Designing a minibinder for ribosomal RNA large subunit methyltransferase H

Target sequence: MRILLIAVDKLRQPFFQDACALYVRRLRPYYTIATAEVKAAVGGGAASTEAESILKRAAGSLLWAVDGSGRQLSSHDFAAKISAAEAAGTTSLALAVGGARGLHPSVIARADFRWCLSALTFPHEMARLIVWEQLYRAAKINHGEPYHR

Starting minibinder: QSFESLLRRSGRNEGSRAQVRQYQAQLQQLRQIFQERAQQRRAQRRRARRSGASGRRRRRVLRALEEEDREDEQILREYEQHFVRQVERALHQ

This is the structural model for those sequences.
């Protein structure tokens, strides 16, 4: 299965860059990994352009939106959800992660699932890291490999 | 501990000290998220112990939750190591 992370804006801080890269490398034995970074909206009117870019990149994929209104999942339940998507014949899974202001409502409305990472609020770069970490943990759970690092 | 040492080594440079404090705050946020996950797993363990499920199925669920606890502890240690290394690289530049 292909996993596409569609994220708003670039990672700016080196430690998020390095930590995300670590998990992407760890995921490659399990999935085809791709990242698409869309430009952050400036002002209210540009927010719909950001959403259009996300939805365009997600075309043809099963779409999960990372959003605080979504459902929280344990790592085991998240792994089961990925396994169920694979069993249902999903060839491409897209995960959308918003910028500092979150995802536009049109992205959330079009998503096949809304995923809440935590009841707590935190920076969008940290959200991106947590998504990669949870994907890696799910790969380990689904493939029966113990965590070694 | 490690961030306190890094704060001392950053000296009087306000840019470097601010960066170390930012990394420390980010790690604290990650710890809070992982504490929330641990709380959810405690609730799941309580439900599994009270259910009428077979002993084999109950043991499998409890074992999986214990493994998640161990993995969270290891991942938090890895985040700490990564953050410390990034701060150390920034101080050497």

All structures and binding outcomes here are computed predictions, and none has been measured in an experiment.

What does Glu71Met do to the starting design? Glu71, on the binder's third helix, forms a salt bridge with target Arg137.

Prediction: a gain, and Met71 is carried forward. It packs against Arg137, while binder Tyr23 loses contact with target Phe15. Covering the arginine's hydrocarbon stem may be worth more here than pairing with its charge.

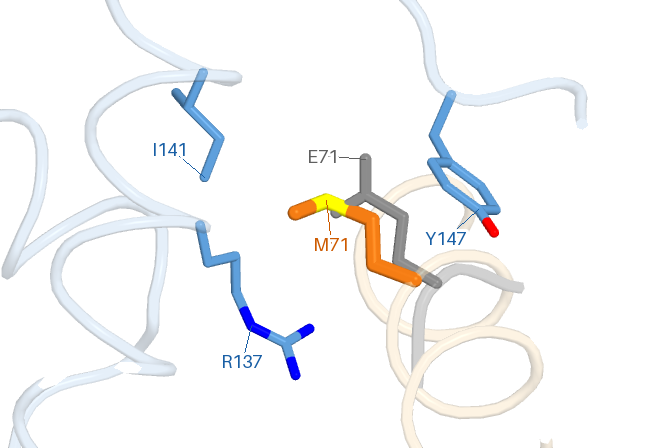
Glu71Met beside target Arg137, Ile141 and Tyr147, with the old side chain gray, the new one orange and target residues blue. Each close-up shows one of several predicted models, with close polar atoms joined by dashes; a bond that most other predictions lack is treated as absent in the text.

How do Gln26Asp, Gln44Ile and Met71Phe fare together? On the binder's second helix, Gln26 hydrogen-bonds to target Gln13 and lies against Phe16, while Gln44 grazes target Ser74. Met71 rests on target Arg137.

Prediction: a large loss, with no reliable bound structure. Aspartate may be too short to reach Gln13, or phenylalanine too rigid for its site, but the effects cannot be separated.

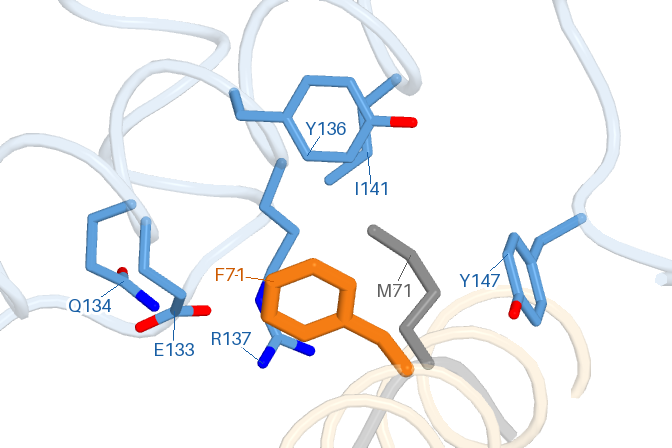
Met71Phe, overlaid on the earlier pose, near target Glu133, Arg137 and Tyr147.

What about Leu30Glu? Leu30, on the second helix, packs against target Met126.

Prediction: this variant is expected to be a much weaker binder, and its placement is uncertain. A charge probably pays dearly for giving up water against this nonpolar surface.

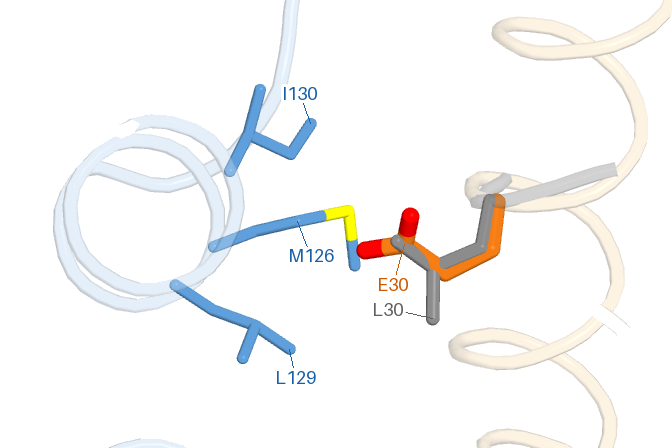
Leu30Glu, overlaid on the earlier pose, with target Met126, Leu129 and Ile130.

What follows from Arg37Lys? Arg37, on the second helix, forms a salt bridge with target Glu133, lies against Gln134 and sits near the like charge of Arg137.

Prediction: a large loss. Lys37 trades those contacts for a hydrogen bond to the backbone of target Leu117, and binder Ile75 gains contact with target Tyr147. Keeping the charge is not enough, perhaps because lysine lacks arginine's broad, flat end.

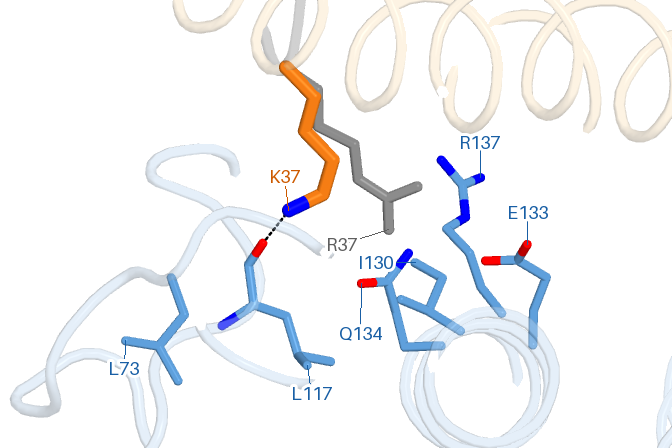
Arg37Lys among target Leu117, Glu133, Gln134 and Arg137.

How does the third helix take Glu67Gln, Ile75Gln and Tyr79Glu? Glu67 brushes target Pro146 and Tyr147, Ile75 rests on target Glu133, and Tyr79 packs against target Tyr23 and Leu129.

Prediction: binding is expected to be far weaker, and no dependable complex emerges. Putting polar groups at two packing positions is a plausible cause, though no replacement is isolated.

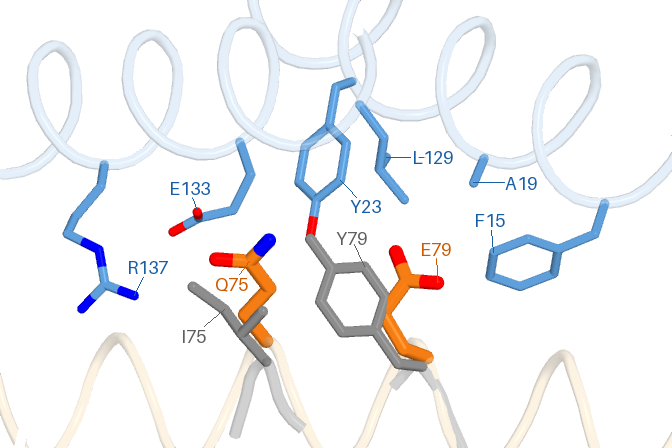
Tyr79Glu and Ile75Gln, overlaid on the earlier pose, near target Tyr23, Leu129 and Glu133.

What comes of Glu68Arg, Phe83Leu and Arg89Lys, all on the third helix? Glu68 lies against target Ser75 and His76, hydrogen-bonding to the His76 backbone and, through its own backbone, to Arg137. Phe83 touches target Phe15, and Arg89 pairs with target Asp18.

Prediction: a large loss, leaving the binding mode unresolved. Reversing a charge near Arg137 could be responsible, but either other replacement may contribute.

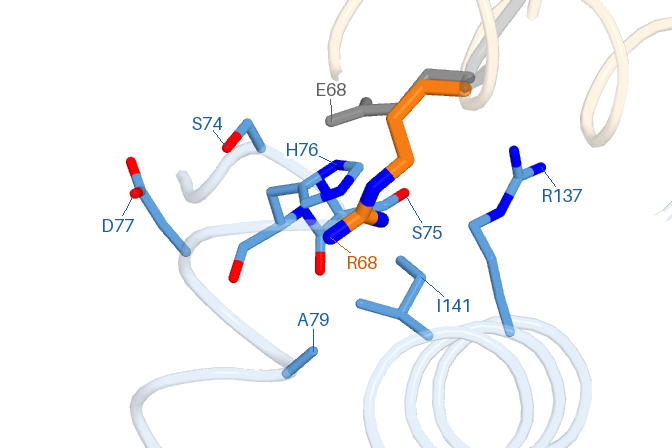
Glu68Arg, overlaid on the earlier pose, beside target Ser75, His76 and Arg137.

Where do Leu30Asp, Glu78Ile and Tyr79Ile lead? Leu30 contacts target Met126. On the third helix, Glu78 forms a salt bridge with target Arg26, and Tyr79 meets target Tyr23 and Leu129.

Prediction: a much weaker binder is expected, with no settled position on the target. An acid at position 30 echoes Leu30Glu, although removing the charge that faces Arg26 may also matter.

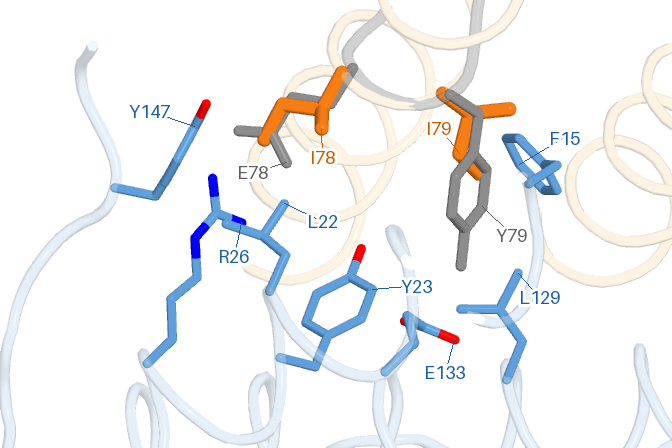
Tyr79Ile and Glu78Ile, overlaid on the earlier pose, near target Tyr23, Arg26 and Leu129.

What does Glu68Ala do alone? Glu68 sits against target Ser75 and His76 and accepts a hydrogen bond from the His76 backbone.

Prediction: a large loss, without a trustworthy pose. Carboxylates are good partners for exposed backbone NH groups at the start of a helix, where these target residues lie. Alanine cannot play that part, which probably explains the drop.

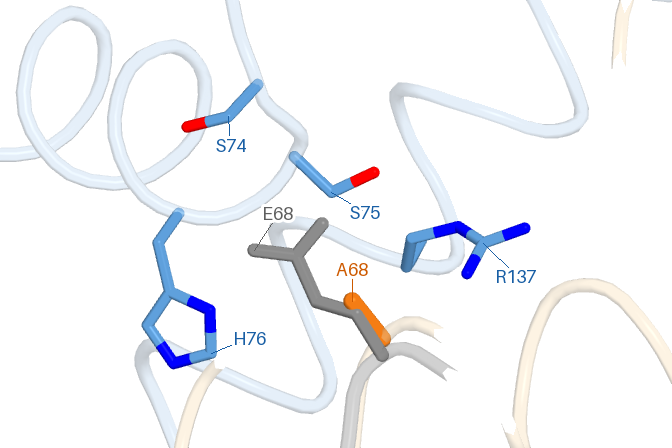
Glu68Ala, overlaid on the earlier pose, with target Ser74, Ser75, His76 and Arg137.

How does Phe83His compare? Phe83, late in the third helix, packs against target Phe15.

Prediction: the variant is expected to bind far more weakly. His83 still touches Phe15, though binder Gln86 no longer does. A more polar ring may suit this spot less well, but the contacts hardly explain so large a change.

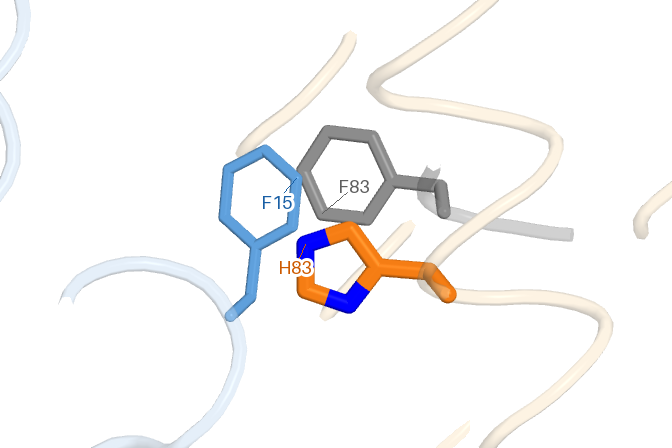
Phe83His next to target Phe15.

What is the effect of Gln74Trp? Gln74, on the third helix, lies against target Tyr147.

Prediction: a large loss, and the binder cannot be placed with confidence. Aromatic rings can stack, but tryptophan may simply be too bulky here.

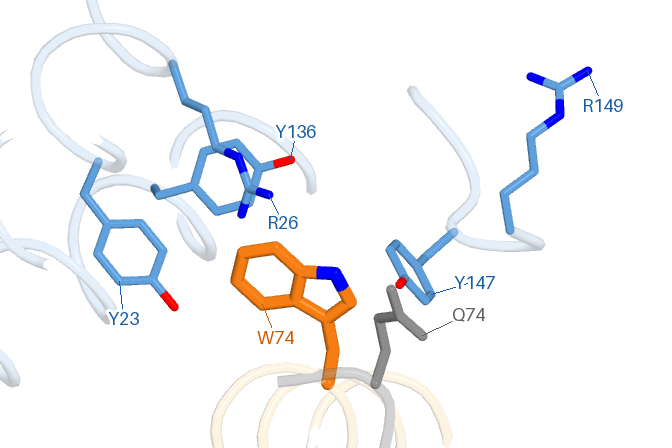
Gln74Trp, overlaid on the earlier pose, near target Tyr23, Arg26 and Tyr147.

And Arg37Ser? Arg37 pairs with target Glu133 and packs on Gln134, close to Arg137.

Prediction: far weaker binding is expected, with no reliable complex. Serine is probably too small to fill the space that arginine occupied.

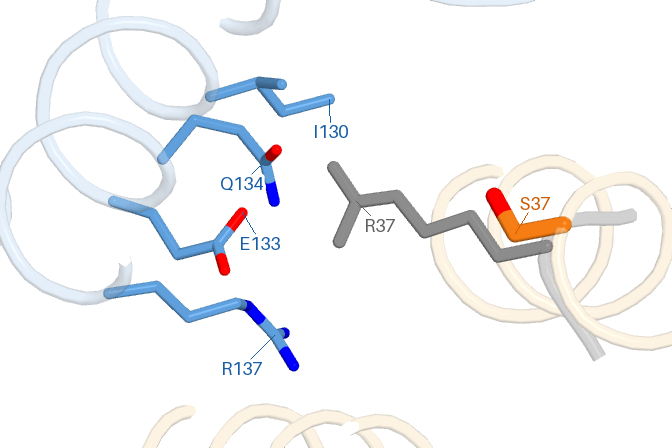
Arg37Ser, overlaid on the earlier pose, with target Ile130, Glu133, Gln134 and Arg137.

What happens with Leu30Tyr, Gln32Ala and Arg89Tyr? Leu30 rests on target Met126, nearby Gln32 skims target Leu120, and Arg89 forms a salt bridge with target Asp18.

Prediction: a large loss, with the pose in doubt. Tyrosine could crowd the site around Met126, and it cannot supply a charge for Asp18, but the blame cannot be divided.

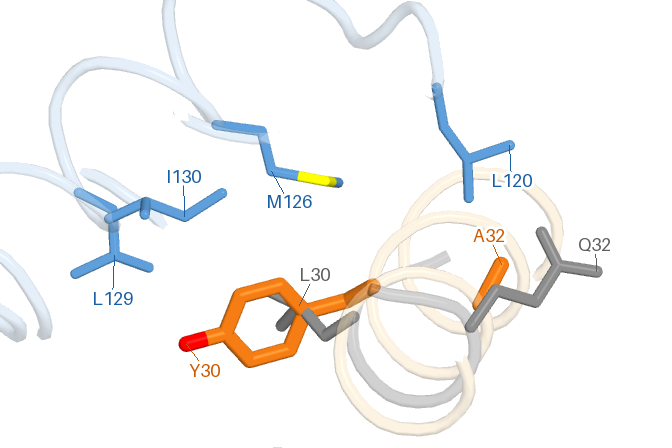
Leu30Tyr and Gln32Ala near target Leu120, Met126, Leu129 and Ile130.

What does His82Ile bring? His82, on the third helix, hydrogen-bonds to the backbone of target Phe15 and packs against Phe15 and Asp18.

Prediction: this is expected to be a stronger binder, and it becomes the best design so far, with Met71 and Ile82. Ile82 packs on target Phe15 and Ala19, while binder Gln86 shifts from target Phe15 to Pro14. A nonpolar fit apparently outweighs the lost hydrogen bond.

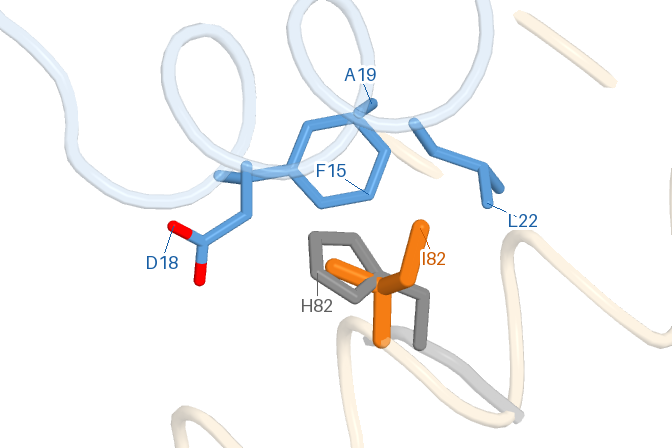
His82Ile with target Phe15, Asp18, Ala19 and Leu22.

How does Glu67Arg affect this design? Glu67, on the third helix, now has no consistent contact with the target.

Prediction: essentially no change, and Glu67 stays. Arg67 finds no steady partner either, which likely explains why reversing the charge matters so little.

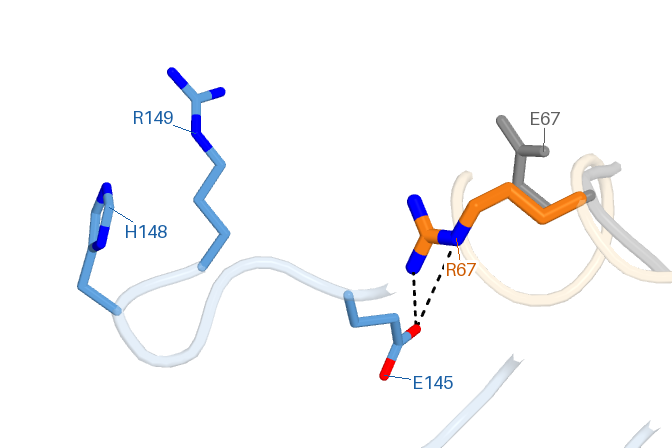
Glu67Arg near target Glu145, His148 and Arg149.

What about Asp72Asn? Asp72, on the third helix, forms a salt bridge with target Arg137.

Prediction: a large loss, with no convincing bound arrangement. Asparagine keeps nearly the same shape without the charge, so the charge is probably what counts. Unlike the salt bridge from position 71, this one seems hard to spare.

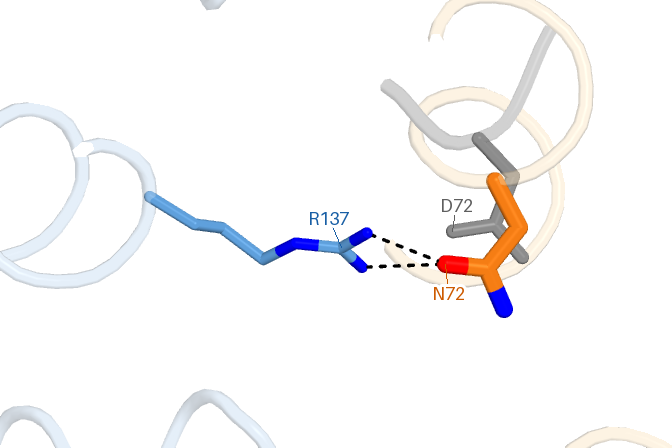
Asp72Asn, overlaid on the earlier pose, beside target Arg137.

What does Tyr79Leu do? Binder Tyr79 now packs against target Phe15, Tyr23 and Leu129.

Prediction: binding is expected to be about the same, so Tyr79 remains. Leu79 touches the same residues, suggesting that nonpolar packing matters more than the ring or hydroxyl. Elsewhere, binder Phe34 gains contact with target Glu133, and binder Gln29 leaves target Met126.

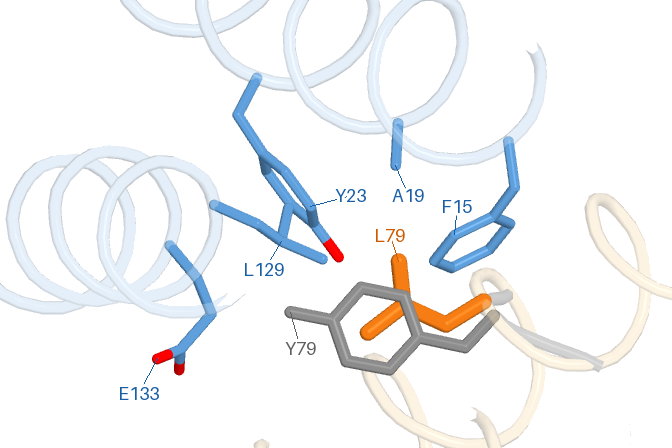
Tyr79Leu among target Phe15, Ala19, Tyr23 and Leu129.

How do Phe34Leu, Glu68Phe and Tyr79Leu behave together? Phe34, on the second helix, only grazes target Glu133 and Arg137. Glu68 lies against target His76 and hydrogen-bonds to it, and Tyr79 contacts target Phe15, Tyr23 and Leu129.

Prediction: a large loss. Phe68 spreads over target Ser75, His76, Arg137 and Ile141, with a backbone hydrogen bond to Arg137 but none to His76. Leu34 just brushes Arg137, Leu79 shifts to target Phe15 and Ala19, and binder Leu30 loses target Phe15, Met126 and Leu129. Since Tyr79Leu alone was neutral, suspicion falls on the other replacements or the combination. New packing in one place may have unseated the binder in another.

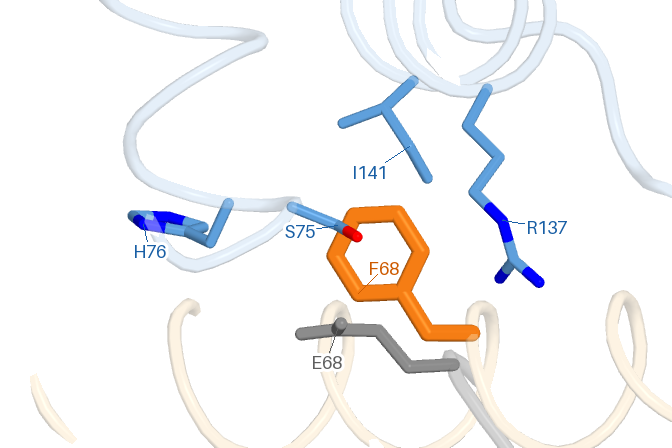
Glu68Phe with target Ser75, His76, Arg137 and Ile141.

What results from Arg37Tyr, Ile75Ala and Glu78Asp? Arg37 pairs with target Glu133 and touches Gln134 near Arg137, Ile75 rests on Glu133, and Glu78 forms a salt bridge with target Arg26.

Prediction: a gain, and all three are kept. Asp78 retains the salt bridge, packs on target Leu22 and Tyr23, and hydrogen-bonds to target Tyr23 and His148. Ala75 still touches Glu133. Tyr37 hydrogen-bonds to the backbone of target Leu117, as Lys37 did in a much poorer variant, so that bond alone is an unlikely explanation. Binder Tyr23, Ile33 and Gln40 gain contacts with target Phe15, Met126 and Gln72, respectively. Shorter side chains at 75 and 78 may let the helix settle closer, while tyrosine keeps a large, flat group at 37 without repelling Arg137. No single replacement can be credited.

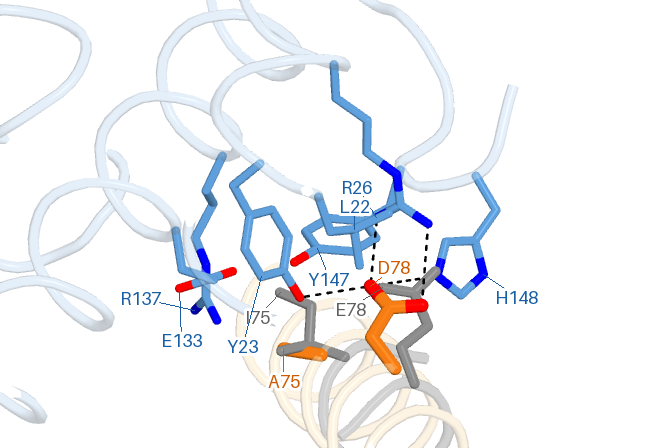
Glu78Asp and Ile75Ala near target Leu22, Tyr23, Arg26, Glu133 and His148.

This variant is the best overall. It carries Arg37Tyr, Glu71Met, Ile75Ala, Glu78Asp and His82Ile, has a confidently modelled interface, and is expected to be a much stronger binder than the starting design.

Final minibinder: QSFESLLRRSGRNEGSRAQVRQYQAQLQQLRQIFQEYAQQRRAQRRRARRSGASGRRRRRVLRALEEEDRMDEQALRDYEQIFVRQVERALHQ

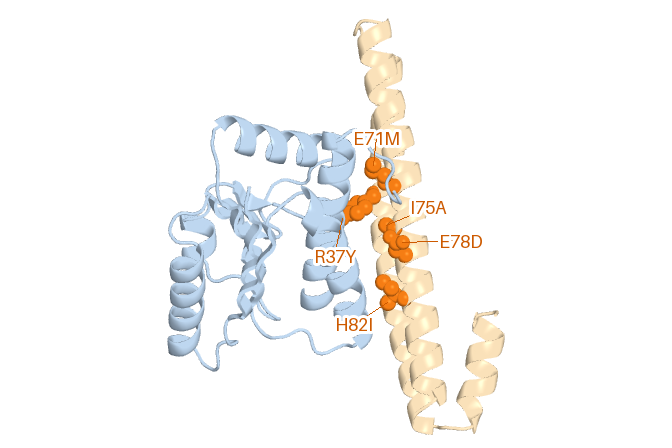
The final complex, with the target pale blue, the binder pale orange and side chains that differ from the start as orange spheres.

For this target, the predictions favor nonpolar packing flanked by well-placed acids. Binder Leu30 and Ile33 cover the surface around target Met126, tyrosine or leucine at binder position 79 meets target Tyr23 and Leu129, and Ile82 fits against target Phe15 and Ala19. Phenylalanine is preferred to histidine at binder position 83, although it makes no clear target contact in the final model.

The favored acids are binder Glu68, at the backbone of target Ser75 and His76, and Asp72, facing target Arg137, with Met71 packed alongside that arginine. Binder Asp78 with target Arg26, and binder Arg89 with target Asp18, supply further charge pairs, though neither position was varied alone. Tyr37, Ala75 and Asp78 are supported as a set.

The predictions argue against an acid at binder position 30, lysine or serine at 37, tryptophan at 74, and removing the carboxylate at 68 or 72. Replacements that look conservative deserve as much care as drastic ones when the old side chain has a specific partner on the target.